A methionine stands at the very start of the target chain, heading an exposed strand where greasy and charged side chains alternate. The target is a peptidase S24/S26A/S26B/S26C domain-containing protein from unclassified Elusimicrobiota, possibly just one domain of it.

Target sequence: MKVFRLEGSSMLPLFRPGQAVAVAPGRPGAGDCAVYVYGGRNLLHRVAEVCPGGAVFVDDAGRLEPHYVSWAEVRGTVLGGGPLAAGLPGLWYARLRRALYAANPFN

Starting design, a 66-residue minibinder: QKEYIRMLREFYDFLLKIKESGNYSEEYIKAQFASNPDKEMPGEPPTKKDVKELIKIQEKELKKLQ

Predicted complex (target, then binder):
């Protein structure tokens, strides 16, 4: 189990800027949140889709385009954030958030 | 699943060791995390608040698996 400090606000309200998060090694499932290396940085976002070689990640705020990350770059699955931070409820939550983002021009 | 529960338990016990020591100094917490390579935290070490929050998260996760 490793600990990472979250930066940014793209996963509010489930994860806060400056929050320390525990990360379990292994591959996340759809709807789970994970830490991964992207552009030389550790990012925390949600798995939208699991693929054989990696996963497609999205942020809950809808600020970044969905992007593919290979399993080699995934650090592991984030613990905490409540029931909407993982699994099918998390996937539903993320889909709702992105639908609301598309309907709101201030996103 | 048993390996996942073991990892949660071990990390929980690690955090409880810090809590039971009563020593939440930045120096002490940093030394505890640094001596455990699988618990590495880049940047600033966890604070007293971080350790307490992590303990609560580990408790909730372990309860889900009972």

A computational model predicts each interface and rates the changes in binding, so neither structures nor outcomes are measured. Each candidate alters the incumbent, the best design so far. Substitutions are always in the binder, whose three helices and short strand face the target.

## Candidate 1

Q: Loop residue D38 forms a backbone hydrogen bond with the target's M1. What does D38R do?

A: It is predicted to be neutral. R38 loses that bond and only grazes the target's K2, suggesting that the bond is dispensable.

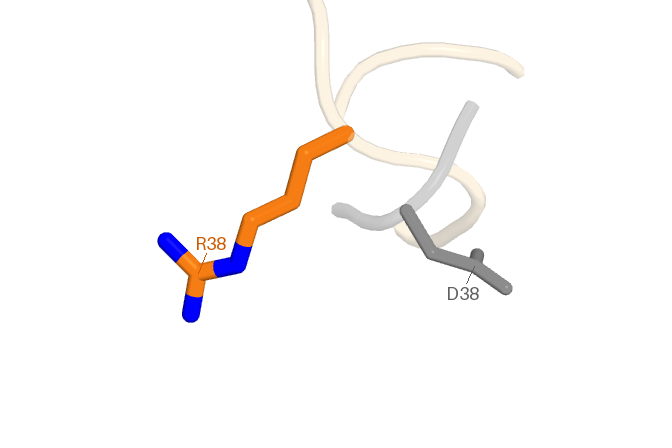
D38R has no target residue near enough to draw; close-ups show old side chains in gray, new ones in orange and target residues in blue. The close-ups each come from a single predicted structure, whose polar contacts are dashed; the description keeps to bonds found in a majority of the models.

## Candidate 2

Q: Y4, in helix 1, rests against the target's A24. How does Y4I fare?

A: It is far inferior by the score, and the model finds no reliable pose. Branched isoleucine probably cannot cover the small alanine as a broad ring does.

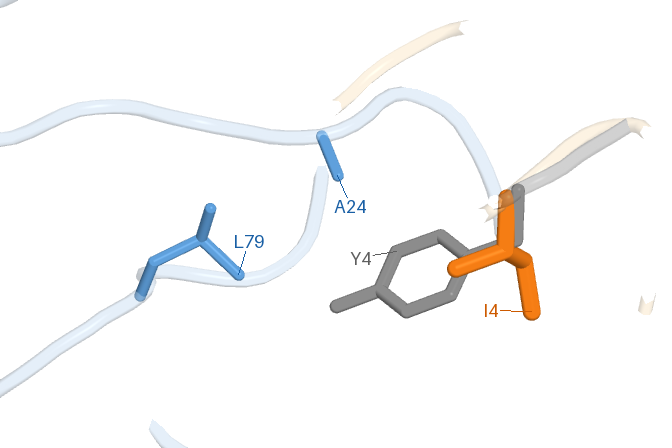
Y4I is overlaid on the incumbent's pose beside target A24 and L79.

## Candidate 3

Q: L8 in helix 1 touches the target's M1, and I57 in helix 3 touches its L79 and G80. What follows from L8A with I57L?

A: The pair gives a poorer predicted binder, with uncertain docking. Alanine offers less hydrophobic surface and leucine moves a branch point, so either might loosen the packing.

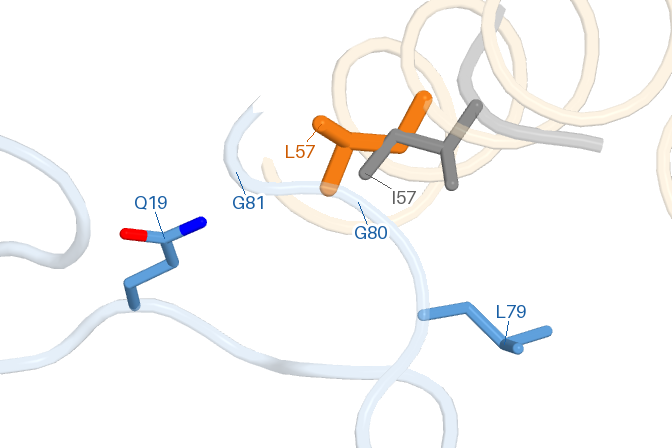
I57L is shown with target Q19, L79, G80 and G81.

## Candidate 4

Q: Y4 covers the target's A24, while D50 in helix 3 forms a salt bridge with its R5 and touches its A20. How do Y4S and D50E perform together?

A: They are predicted to be strongly deleterious, and the pose is unresolved. Losing the ring again may be enough to explain this, so the longer acid cannot be judged separately.

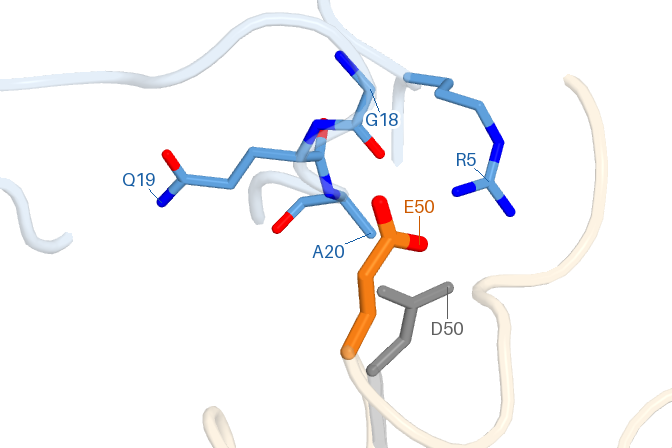
D50E is overlaid on the incumbent's pose near target R5 and A20.

## Candidate 5

Q: Loop residue E44 just brushes the target's R5. What is the effect of E44W?

A: The candidate is a much poorer predicted binder, without a dependable pose. Tryptophan may crowd the loop, and it removes a negative charge near the arginine.

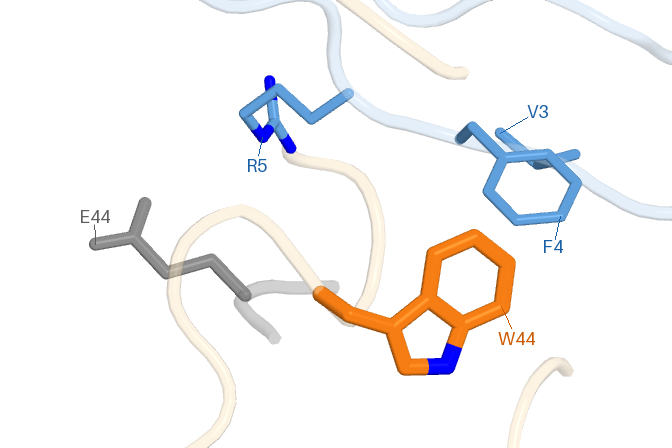
E44W is overlaid on the incumbent's pose with target V3, F4 and R5.

## Candidate 6

Q: I57 lies against the target's L79 and G80. What happens with I57L alone?

A: By the score it is inferior, and its placement is uncertain. This shallow patch may prefer a side chain branched near the backbone. I57L could therefore account for candidate 3, leaving the effect of L8A unknown.

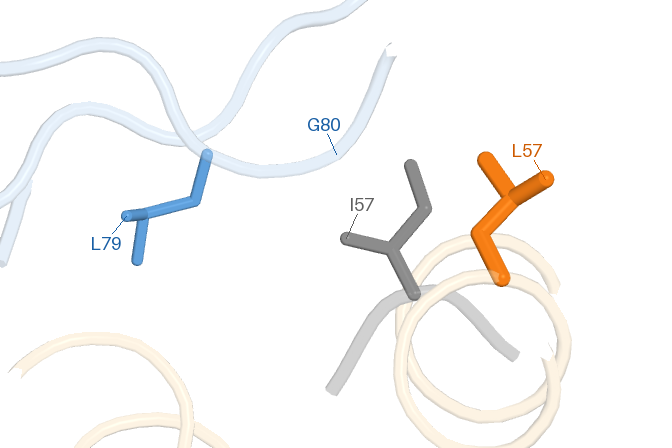
I57L appears beside target L79 and G80.

## Candidate 7

Q: E44 skims the target's R5, and E61 in helix 3 leans on its L79. What comes of E44K with E61D?

A: A far poorer predicted binder results, with no trustworthy pose. Lysine may repel the arginine, consistent with an acid being useful at 44, but the shorter aspartate may also fall short of the leucine.

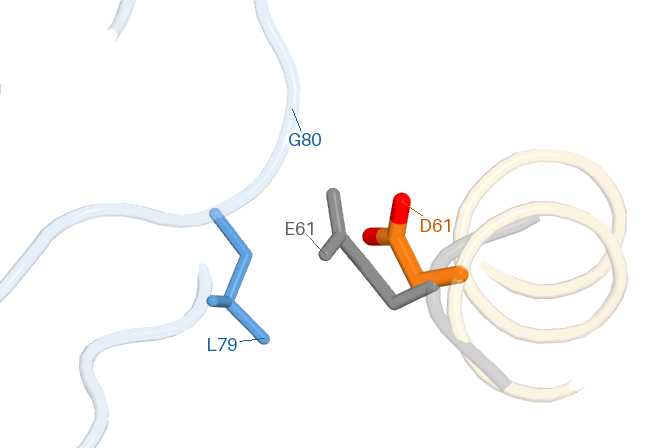
E61D is overlaid on the incumbent's pose near target L79 and G80.

## Candidate 8

Q: Strand residue E40 makes a salt bridge with the target's K2 and a backbone hydrogen bond with its V3. How does E40D compare?

A: The two are about level by the score. D40 keeps the backbone bond and loses the salt bridge, which apparently contributes little, as is common for exposed charge pairs.

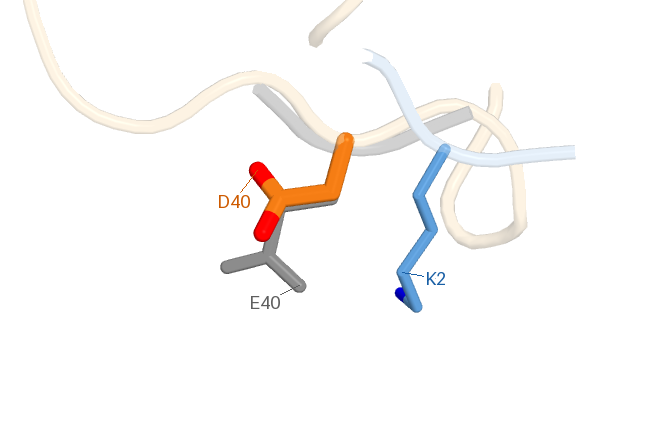
E40D is shown with target K2.

## Candidate 9

Q: Loop residue P46 makes only glancing contact with the target's R5. What does P46D bring?

A: It is predicted to be highly deleterious, and no convincing pose emerges. Despite the nearby arginine, this spot may suit a nonpolar side chain better than a charge that needs water around it.

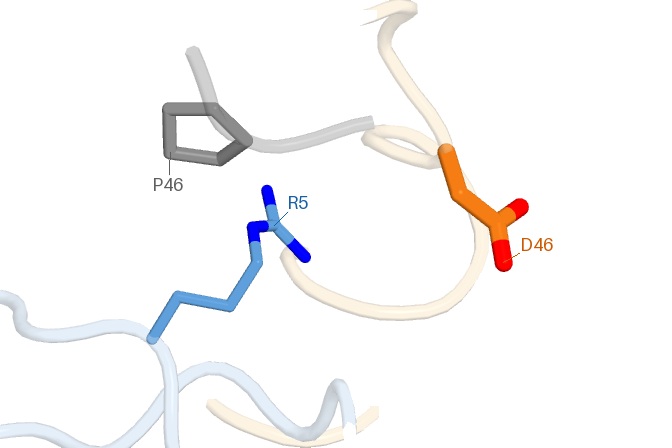
P46D is overlaid on the incumbent's pose beside target R5.

## Candidate 10

Q: F33 in helix 2 contacts the target's V3, and E53 in helix 3 forms a salt bridge with its R16. What do F33I and E53P do?

A: The candidate is far inferior by the score and cannot be placed reliably. Proline removes the charge and probably distorts the helix, while isoleucine reduces cover over the valine. Their effects cannot be separated.

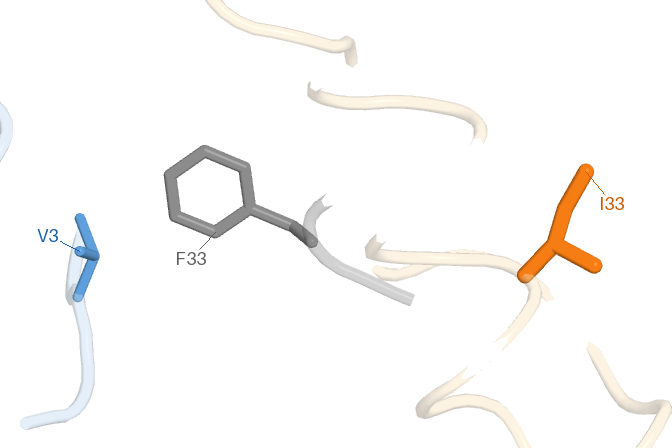
F33I is overlaid on the incumbent's pose next to target V3.

## Candidate 11

Q: Strand residue M41 scarcely reaches the target's V3. How does M41F fare?

A: The prediction is essentially neutral. F41 does settle against the valine, but binder F11, F33 and L54 already touch it, so more cover may be redundant.

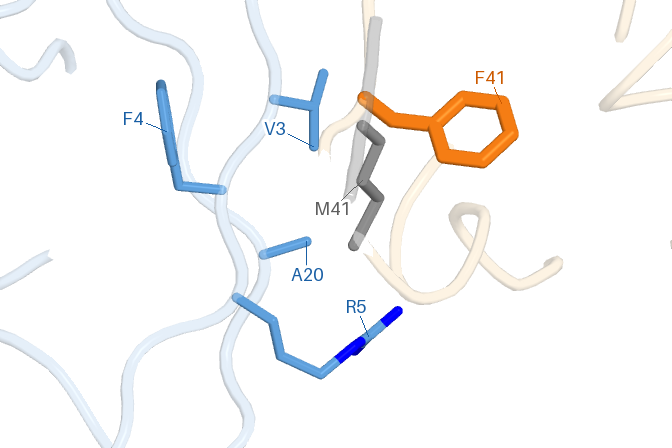
M41F is shown with target V3, F4, R5 and A20.

## Candidate 12

Q: Strand residue K39 grazes the target's M1, and Q58 in helix 3 grazes its M1 and L79. What results from K39I with Q58L?

A: This is a poorer predicted binder, with a doubtful pose. Both substitutions add hydrophobic surface near hydrophobic partners, and the contacts do not explain the decline or single out either one.

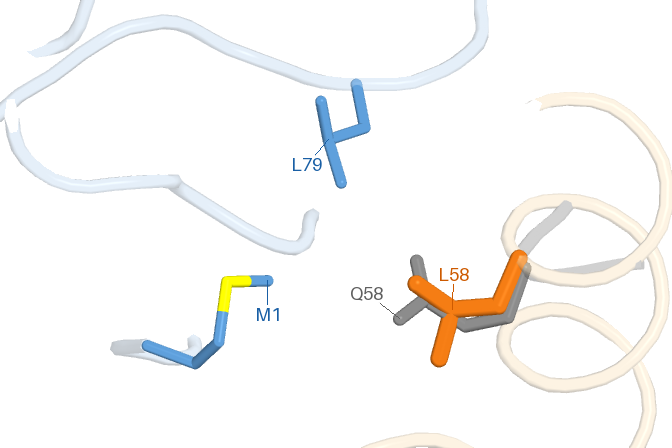
Q58L appears with target M1 and L79.

## Candidate 13

Q: L54, in helix 3, sits against the target's V3, V21 and A22. What is the effect of L54Y?

A: The substitution is predicted to be strongly deleterious, leaving no credible pose. Tyrosine is probably too bulky for this enclosed spot, and its hydroxyl would face nonpolar neighbours.

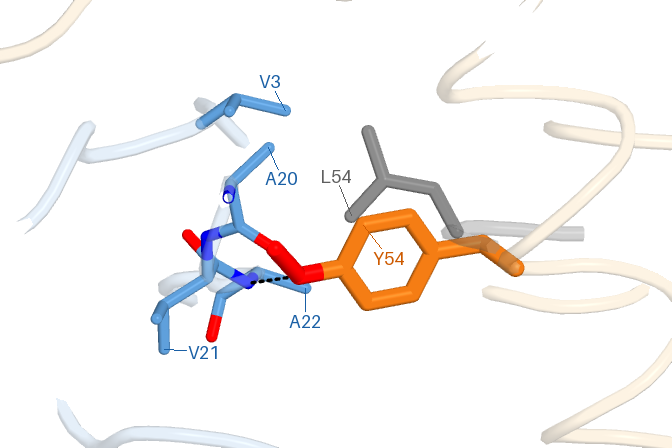
L54Y is shown with target V3, A20, V21 and A22.

## Candidate 14

Q: K39 has only a light touch on the target's M1. How does K39V compare?

A: It is roughly equal by the score. V39 still only brushes the methionine, and binder L54 loses contact with the target's V3. Valine seems too short to add useful packing.

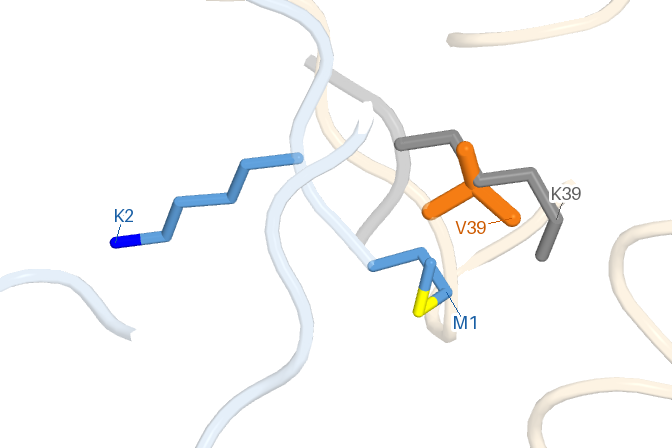
K39V is shown beside target M1 and K2.

## Candidate 15

Q: K39 again starts at the fringe of the target's M1. What does K39F do?

A: It gives a better predicted binder and becomes the incumbent. F39 presses against the methionine, although binder E40 loses its salt bridge with the target's K2. The ring probably supplies reach and a flat face that valine and isoleucine lack, and methionine often pairs well with aromatics.

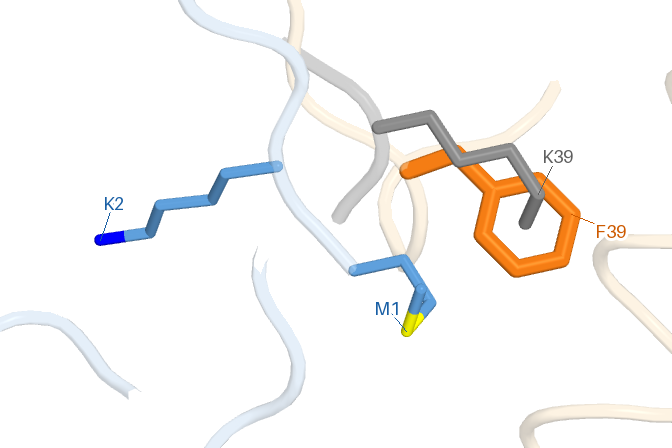
K39F is shown beside target M1 and K2.

## Candidate 16

Q: Strand residue P42 touches the target's F4, and I57 touches its L79 and G80. How do P42Y and I57V perform on the K39F incumbent?

A: The candidate is far superior by the score, and both substitutions are carried forward. Y42 lies against the target's K2 and F4 and gains a backbone hydrogen bond with its V3. V57 keeps the old contacts, while binder L54 slips off V3.

Unlike proline, tyrosine has a backbone NH, which could extend the strand pairing, and valine retains isoleucine's early branch. The new contacts point toward P42Y, but neither substitution is tested alone.

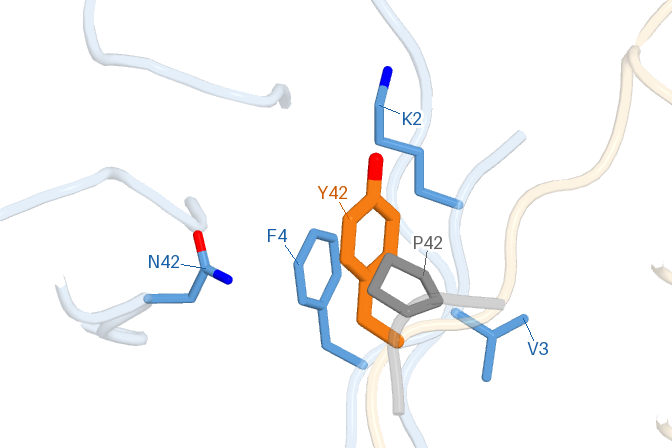
P42Y is shown with target K2, V3, F4 and N42.

## Candidate 17

Q: E10, in helix 1, has no consistent contact with the target. What follows from E10L?

A: The result is far inferior by the score, with no reliable pose. Interface contacts do not explain it; the glutamate may support the binder's own fold.

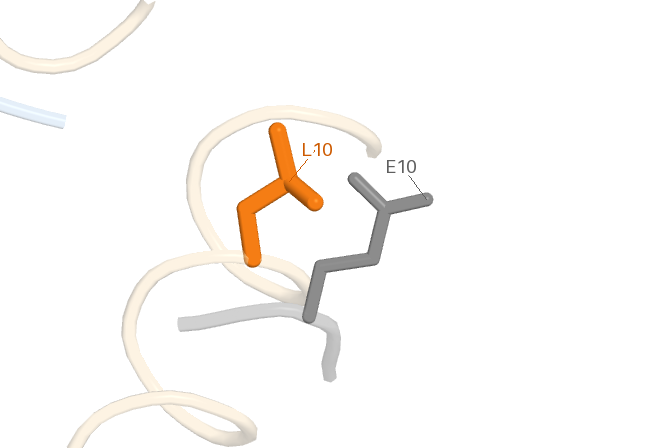
E10L is overlaid on the incumbent's pose, with no target residue near enough to draw.

## Candidate 18

Q: In the incumbent, P46 skims the target's R5 and A20. What does P46L do?

A: It is predicted to be beneficial and is kept. L46 lightly touches the target's V3, R5 and A20, and binder L54 gains packing against A20. Unlike aspartate, leucine may help close this hydrophobic edge, though its direct contacts are faint.

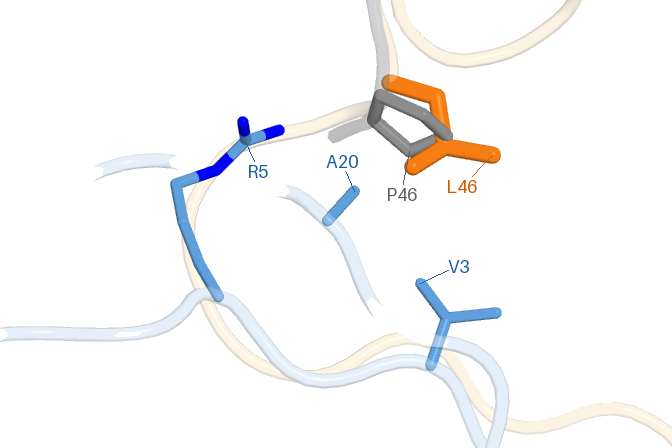
P46L appears with target V3, R5 and A20.

## What the predictions favor

The best design is candidate 18, carrying K39F, P42Y, P46L and I57V. It is a far better predicted binder than the start, with a confidently modelled interface.

Final sequence: QKEYIRMLREFYDFLLKIKESGNYSEEYIKAQFASNPDFEMYGEPLTKKDVKELIKVQEKELKKLQ

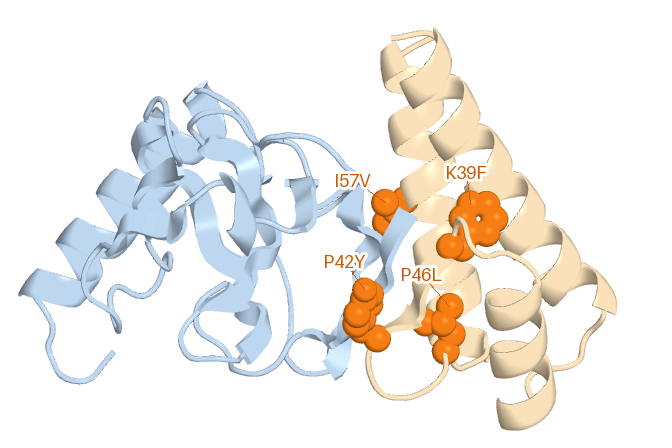
The final complex shows the target in pale blue, the binder in pale orange and the changed side chains as orange spheres.

The predictions favor pairing with the target's first strand, through backbone hydrogen bonds from binder positions 38, 40 and 42 to M1 and V3, and from 44 and 45 to R5. They favor aromatic rings at 39, over the target's M1, and probably at 42, over its K2 and F4. Binder M7, L8, F11 and F33 complete the hydrophobic cover of M1 and V3.

Elsewhere, the preferred side chains are tyrosine at 4 for the target's A24, leucine at 54 for its A20 to A22, leucine at 46, and valine or isoleucine at 57 for its L79 and G80. Binder D50 and E53 retain salt bridges to the target's R5 and R16, though neither is tested alone, while the bridge to K2 appears expendable.

The predictions argue against losing the ring at 4, a bulky aromatic at 44 or 54, aspartate at 46, and leucine at 10 or 57. Proline within helix 3 and a positive charge at 44 are also suspect, though each appears only alongside another substitution.